User: What surface does this minibinder cover on its target, the YopX protein domain-containing protein from Ruminococcus champanellensis?

The target is: MQFYGVGTRFGGTDCFLDDCCKYNFWCMGNPNEKQMKLYEGINVGDILIAKKYRMKDGAAFVDVEAIGMVTDREFKHKSVPAKFTSDDIYGISVVWIKRFSDPISFSSKLSGLDFGGGKTCSIYSETSEKWIAMIEKMMKYDYPLAYDSDEDSDELVDQISSLDY

The starting binder is: MLFFLVFEFKNLFFDILSMARNDKSLEDIFRRASKIFGKIMKKYKELEEKKEEDDDEDVEEEEEELEEEIEEAIKSMKKILKKVKKKKKK

Predicted starting complex, target first:
Amino acid sequence: MQFYGVGTRFGGTDCFLDDCCKYNFWCMGNPNEKQMKLYEGINVGDILIAKKYRMKDGAAFVDVEAIGMVTDREFKHKSVPAKFTSDDIYGISVVWIKRFSDPISFSSKLSGLDFGGGKTCSIYSETSEKWIAMIEKMMKYDYPLAYDSDEDSDELVDQISSLDY
Amino acid sequence: MLFFLVFEFKNLFFDILSMARNDKSLEDIFRRASKIFGKIMKKYKELEEKKEEDDDEDVEEEEEELEEEIEEAIKSMKKILKKVKKKKKK
């Protein structure tokens, strides 16, 4: 099974994540060859992380906005708003497990996202074991507040992982 | 009652996901668990949306039916988790 980081902004500014959560999907427009190859490799049960790349005071951060699981390869155009039905849009069915009102922020160093992440709709494989383990905890537990630095992320994960359910 | 059942169900699935993530021999078991999870979570979301729009007695009946379905799904997930743990035994 695979984890994918995804963008939910057309043109880097027009966020459609709320629509994704409401209508149970994700999509991208005008994908390049690498993005198409990733999209074609997605299977049911794979995890999508909706996240936003940003810079603050010269440091790179990743804001995790939502986490979902792929439920069907088939994208039903009739089930989504008309703006997502263009021929150049490639979608997939998703149940969004977590939607963060206040995004959980991580240093890009911690996330393993030493990448040139797109400002528009994009998709890429998550391969950092530390980052994937963090995502698994975020799917299972509620976090307190998002932080502007990575200094508390490992402590927060450790505290949550010690909870007895 | 529904909230606590969903919470237990989600935790069982995430345990299966965590164990299967790095083990290709568990992929078929994981994909089966994923289908069950997807079905239940969609039904739960739809029911919660109906609760926000209406306080009708039909919602209460649907909630009871979903609770029974989740209880059955929890039993299935526990069997899957035991099978996954047995396969990962060293």

Model: It covers a patch of strands, loops and helices. The binder's first helix lies against target M1, I47 and a helical stretch including E136 and K140. Its second crosses target V44, G45 and M69, reaching toward N24. The structures and every change in binding are computed, not measured. Each variant is compared with the template, the best design so far, and mutation positions always refer to the binder.

User: What about F to S at position 7 with E to Q at position 49? Neither original residue steadily touches the target.

Model: This variant is predicted to bind better and becomes the template. Binder S7 still has no steady contact, and Q49 only grazes target K22, so the contacts don't explain the gain.

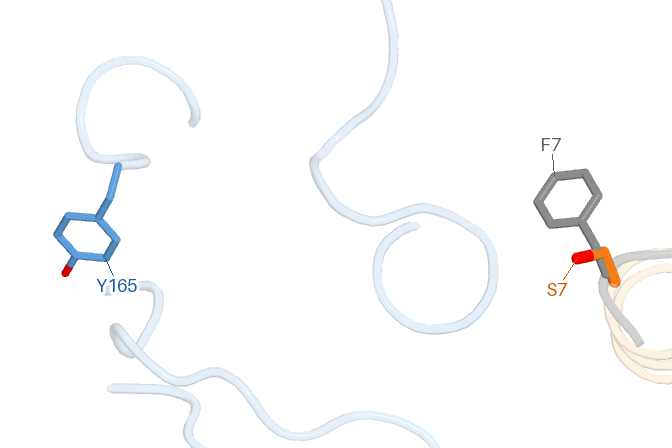
F to S at position 7 is shown with target Y165, with the old side chain gray, the new one orange and target residues blue. Here and below, any dashes link polar atoms that lie close in one sampled model; the discussion ignores those that don't recur across predictions.

User: Consider F to W at position 14 with R to I at position 31. The phenylalanine rests on target I97, M139 and K140. The arginine touches target M1, N43 and V44, hydrogen-bonds to the V44 backbone and forms a salt bridge with D46.

Model: Predicted binding is far worse, so the template stays. No reliable pose emerges. Isoleucine cannot make the arginine's polar bonds and tryptophan needs more room, but this pair cannot show which matters.

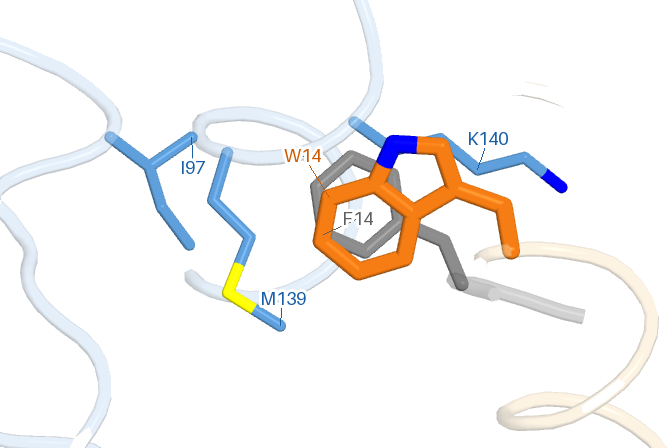
F to W at position 14 appears with target I97, M139 and K140.

User: And R to L at position 21 with K to Y at position 35? This arginine lies against target M1, F3, I132 and E136, with salt bridges to E129 and E136. The lysine brushes target V44.

Model: The pair is predicted to bind worse and is dropped. Binder L21 keeps target M1, F3 and I132 but loses both glutamates, while Y35 hardly reaches V44. Binder K42 also loses target T71. Any of these losses might contribute.

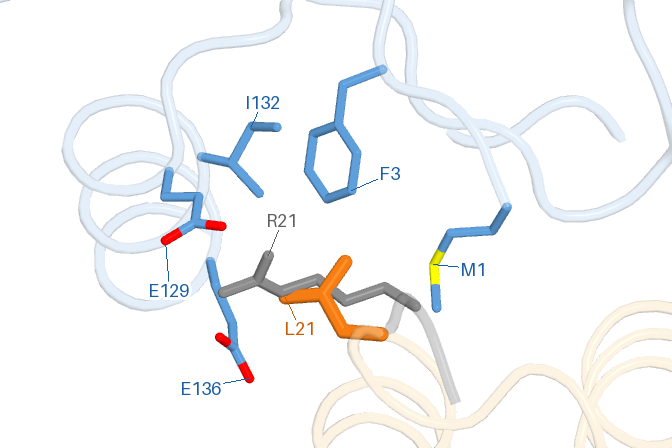
R to L at position 21 appears with target M1, F3, E129, I132 and E136.

User: What of E to Q at position 27 with S to L at position 34? The glutamate hydrogen-bonds to the backbone of target M1, and the serine sits against target V44 and M69.

Model: That variant is predicted to bind far worse and is set aside. Its placement on the target is too uncertain to read contacts from. Leucine may crowd the serine's spot, though the lost charge could also matter.

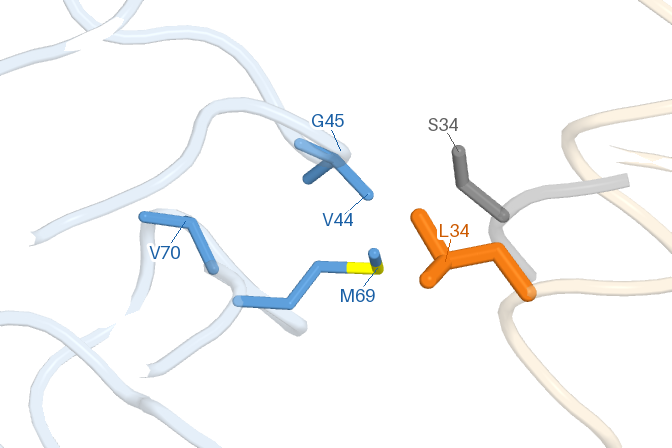
S to L at position 34 is shown among target V44, G45, M69 and V70.

User: How does F to Y at position 30 fare? The ring lies on target M1 and G45.

Model: It is predicted to bind better, and Y30 joins the template. The ring keeps both contacts and gains a hydrogen bond to the backbone of target G45. The added hydroxyl probably satisfies an exposed backbone group without disturbing the packing.

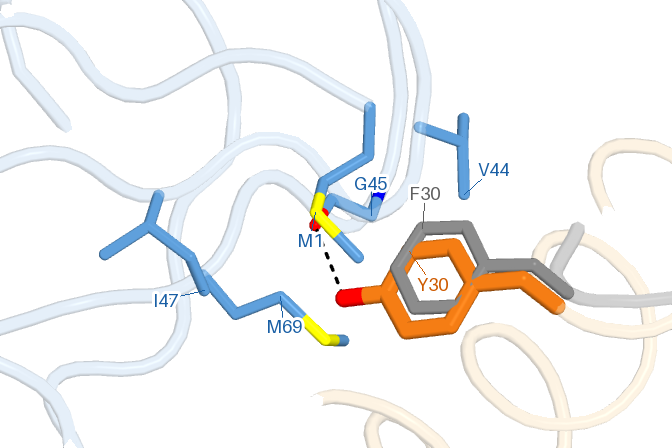
F to Y at position 30 is shown with target M1, V44, G45, I47 and M69.

User: What about R to Q at position 31? Here the arginine touches target M1 and V44, bonds to the V44 backbone and pairs with D46.

Model: Predicted binding is about the same, and the template keeps arginine. Glutamine retains only the hydrogen bond to target V44. The salt bridge therefore looks dispensable, while the backbone bond, which isoleucine's side chain cannot supply, may matter more.

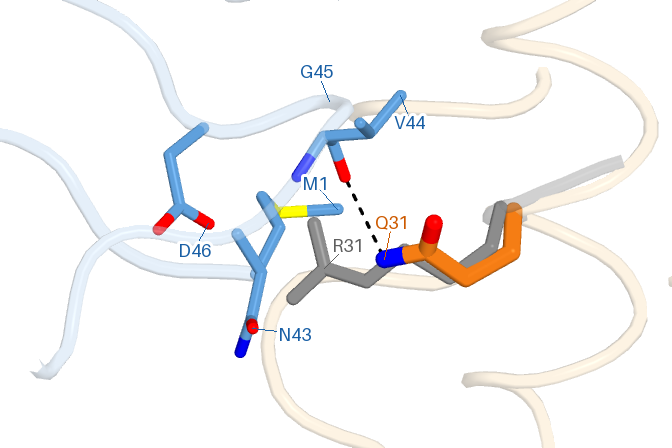
R to Q at position 31 appears with target M1, N43, V44, G45 and D46.

User: And S to N at position 34, where serine nestles against target V44 and M69?

Model: This mutation is predicted to bind far worse and is not kept. No convincing arrangement of the complex results. Asparagine is polar and leucine is not, yet both are larger than serine, which suggests a shortage of space.

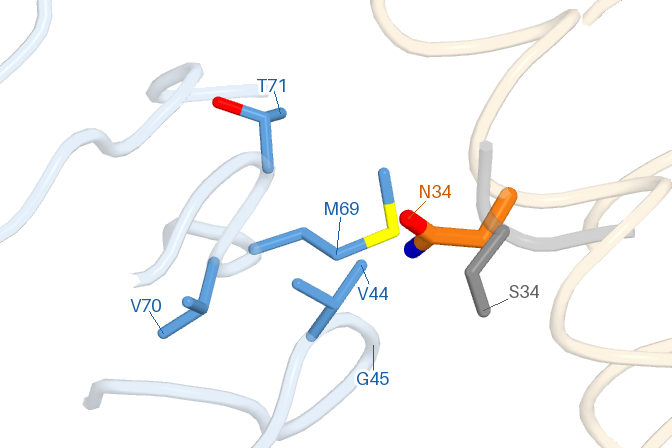
S to N at position 34 is drawn with target V44, G45, M69, V70 and T71.

User: Take R to I at position 21 with K to R at position 45. The arginine has its packing around target M1, F3 and I132 and its two salt bridges. The lysine hydrogen-bonds to target N24 and the C21 backbone.

Model: Predicted binding hardly moves, so the template stands. Binder I21 touches target M1, F3, I132 and E136, and R45 bonds to the backbones of target C21 and W96. Binder S18 gains a hydrogen bond to target K140, while binder L17 loses E136. The salt bridges seem replaceable in this combination, so their loss alone may not explain the leucine variant.

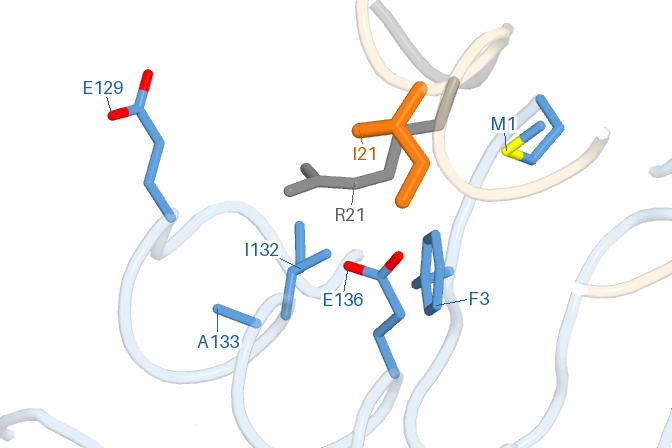
R to I at position 21 is drawn with target M1, F3, E129, I132, A133 and E136.

User: What about S to A at position 34 with K to L at position 42? The serine contacts target V44 and M69, and the lysine rests on target V95.

Model: Together they are predicted to bind better, and both enter the template. Binder A34 stays on target M69, while L42 reaches target N24, T71 and V95. Leucine plausibly covers that patch better than a flexible, charged lysine, but the pair doesn't separate their effects.

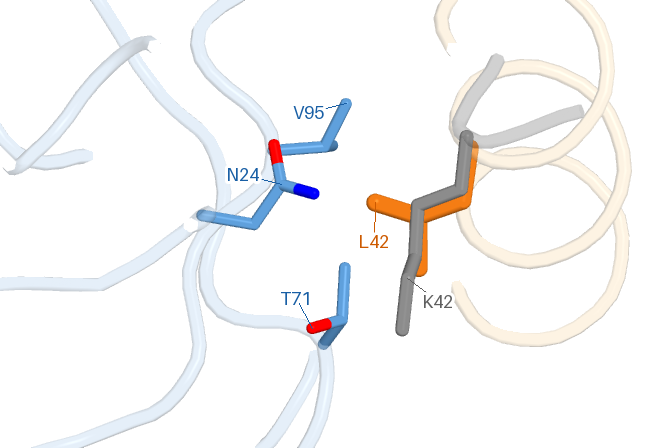
K to L at position 42 is shown with target N24, T71 and V95.

User: And N to V at position 11 with K to F at position 45? The asparagine skims target K140, and the lysine bonds to target C21 and N24.

Model: The prediction is essentially unchanged, and neither is kept. Binder V11 meets target K140, Y141 and Y165, and F45 lies on target V95 and I97. Binder K10 gains a salt bridge to target D142 and binder L17 reaches F3, but binder F14 loses I97. The gains may simply offset the losses.

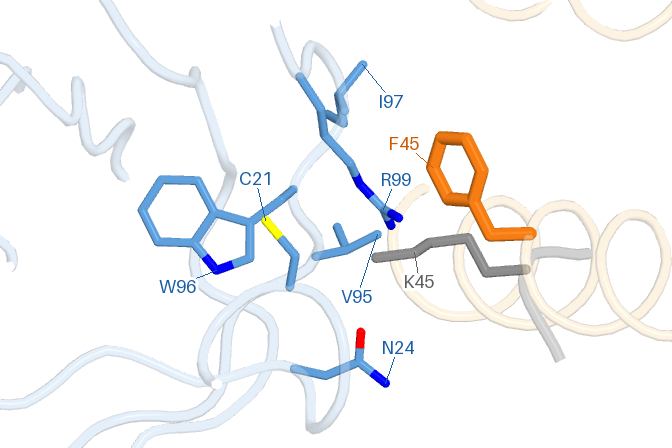
K to F at position 45 appears with target C21, N24, V95, W96, I97 and R99.

User: Consider S to M at position 18 with Q to W at position 49. The serine hydrogen-bonds to target E136, and the glutamine grazes target C21 and K22.

Model: They are predicted to bind about as well as the template, which remains. Binder M18 lies against target E136, K140 and Y165, and W49 against K22. Binder N22 gains a hydrogen bond to target E129, while binder L17 loses M1. Added packing may just compensate for what is given up.

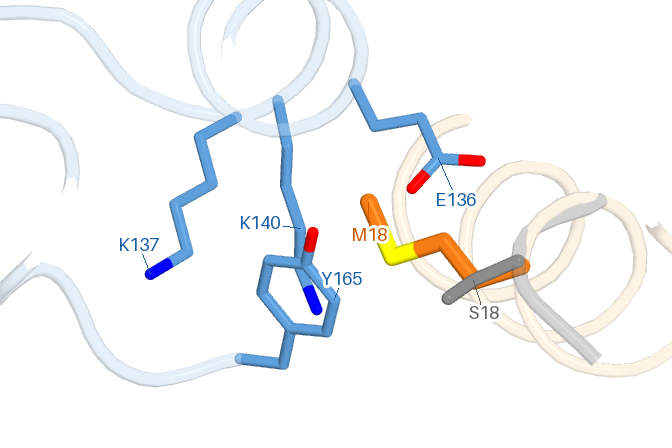
S to M at position 18 appears with target E136, K137, K140 and Y165.

User: What does K to Y at position 45 do alone, given the lysine's bonds to target C21 and N24?

Model: It leaves predicted binding about level, so lysine stays. Tyrosine trades those bonds for contact with target V95. This spot apparently accepts either polar bonding or an aromatic ring.

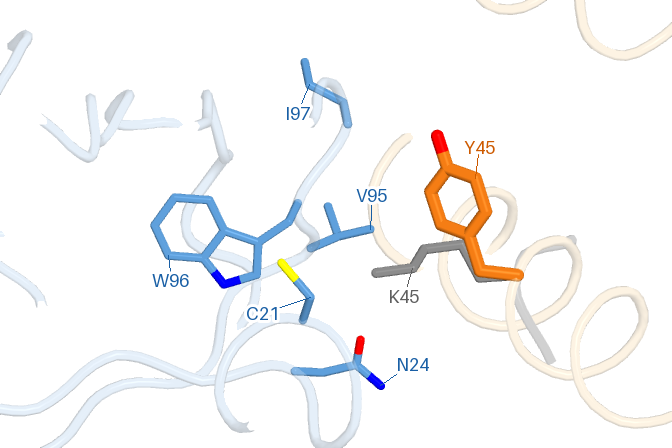
K to Y at position 45 is drawn with target C21, N24, V95, W96 and I97.

User: How about F to V at position 37 with L to N at position 42? The phenylalanine spans target M69 and I97, and the leucine covers target N24, T71 and V95.

Model: This variant is predicted to bind worse and is discarded. Binder V37 reaches only target M69, and N42 has just a hydrogen bond to N24. Reduced hydrophobic cover of the target's strands is the likely cost, though it cannot be assigned to either mutation.

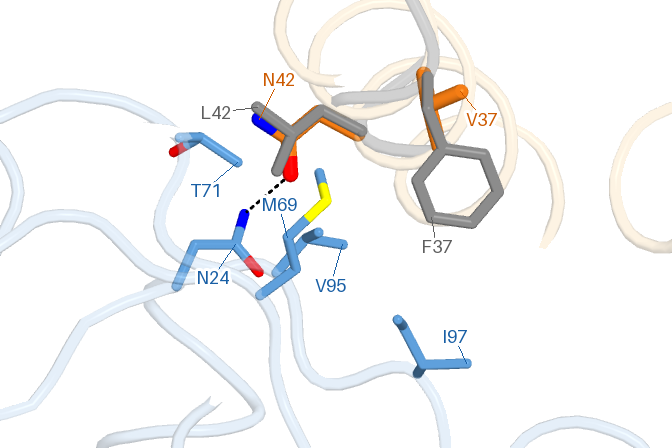
L to N at position 42 and F to V at position 37 are shown with target N24, M69, T71, V95 and I97.

User: What about F to W at position 14 with K to I at position 35? The phenylalanine sits on target I97, M139 and K140, and the lysine hardly reaches target V44.

Model: There is little predicted difference, and the template holds. Binder W14 keeps the same partners, I35 remains marginal, and binder N22 gains a bond to target E129. Since tryptophan fits here, R to I at position 31 is the likelier cause of the earlier large drop, although the template has changed since.

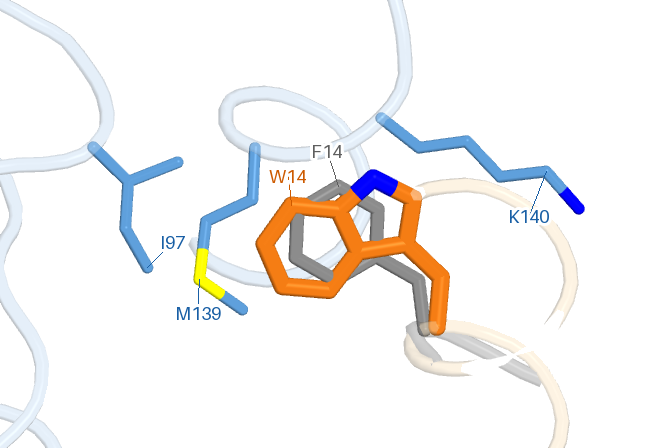
F to W at position 14 is drawn against target I97, M139 and K140.

User: And N to E at position 11 with S to Y at position 18? The asparagine brushes target K140, and the serine bonds to target E136.

Model: Predicted binding is comparable, so neither is adopted. Binder E11 finds no lasting partner, Y18 leans on target Y165, and binder N22 again bonds to target E129. The serine's hydrogen bond appears replaceable.

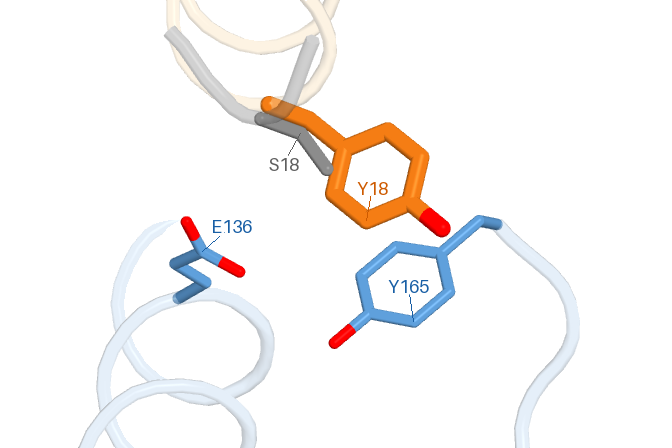
S to Y at position 18 appears with target E136 and Y165.

User: What happens with A to M at position 34, where alanine touches target M69?

Model: The variant is predicted to bind far worse, and alanine stays. Methionine contacts target G45 and M69, but binder L17 loses target I47 and E136, and binder S18 loses its bond to E136. The longer side chain probably wedges the binder away, loosening even the other helix.

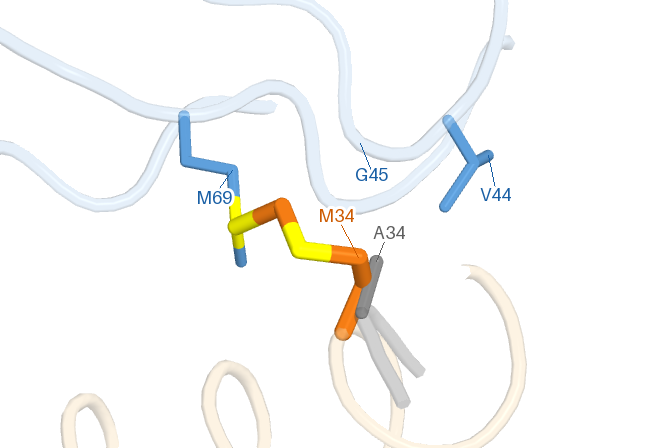
A to M at position 34 is shown with target V44, G45 and M69.

User: And R to E at position 32 with A to S at position 34? The arginine has no steady target contact, and the alanine rests on target M69.

Model: The pair is predicted to bind about equally well, leaving the template as it is. Binder E32 also lacks a steady contact, and S34 touches target M69. Either small residue seems to fit, hinting that leucine at position 42 supplied the earlier gain.

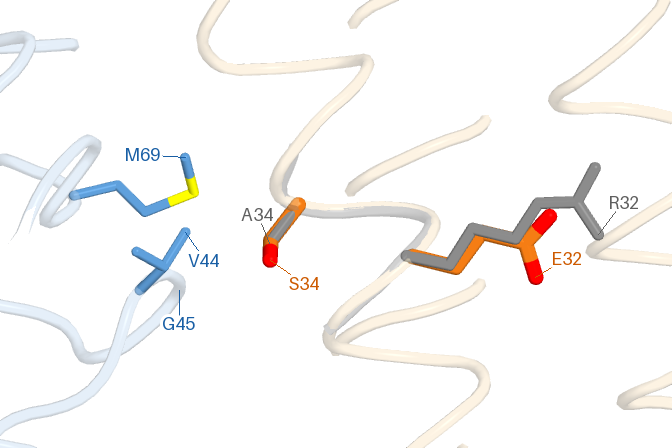
A to S at position 34 and R to E at position 32 are shown with target V44, G45 and M69.

User: Which design is best overall?

Model: The template carrying S7, Y30, A34, L42 and Q49 is predicted to bind far better than the start, with a confidently modelled interface.

Its sequence is: MLFFLVSEFKNLFFDILSMARNDKSLEDIYRRAAKIFGKIMLKYKELEQKKEEDDDEDVEEEEEELEEEIEEAIKSMKKILKKVKKKKKK

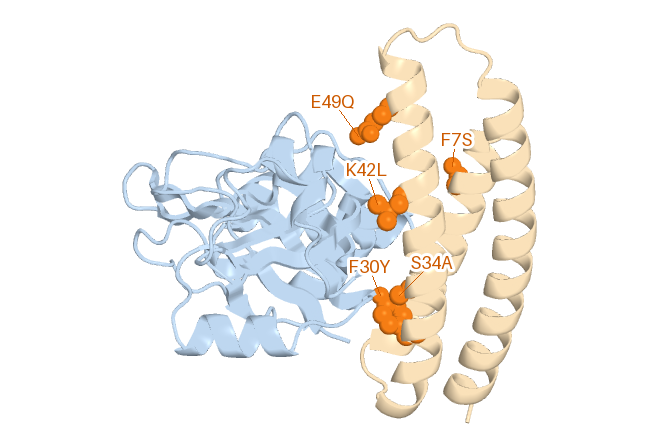
The whole final complex shows the target in pale blue, the binder in pale orange and side chains that differ from the start as orange spheres.

User: So what does this target want from a binder?

Model: The predictions favor close hydrophobic packing supported by hydrogen bonds to the target's backbone. On the binder's second helix, that means tyrosine at 30 against target M1 and G45, a hydrogen-bond donor at 31 for target V44, and alanine or serine at 34 beside target M69. Phenylalanine at 37 and leucine at 42 are favored for covering the target's strands.

On the first helix, an aromatic residue at 14 suits target I97, M139 and K140, and position 21 should reach target M1, F3, I132 and E136, as arginine and isoleucine do. Binder F13 and L17 also contact the target but are never varied. Binder positions 11, 18 and 45 accept varied chemistry without a predicted gain.

Above all, the predictions disfavor anything larger than serine at 34. Less certainly, because these come from paired mutations, they disfavor isoleucine at 31, leucine at 21, and reducing hydrophobic cover at 37 and 42 together.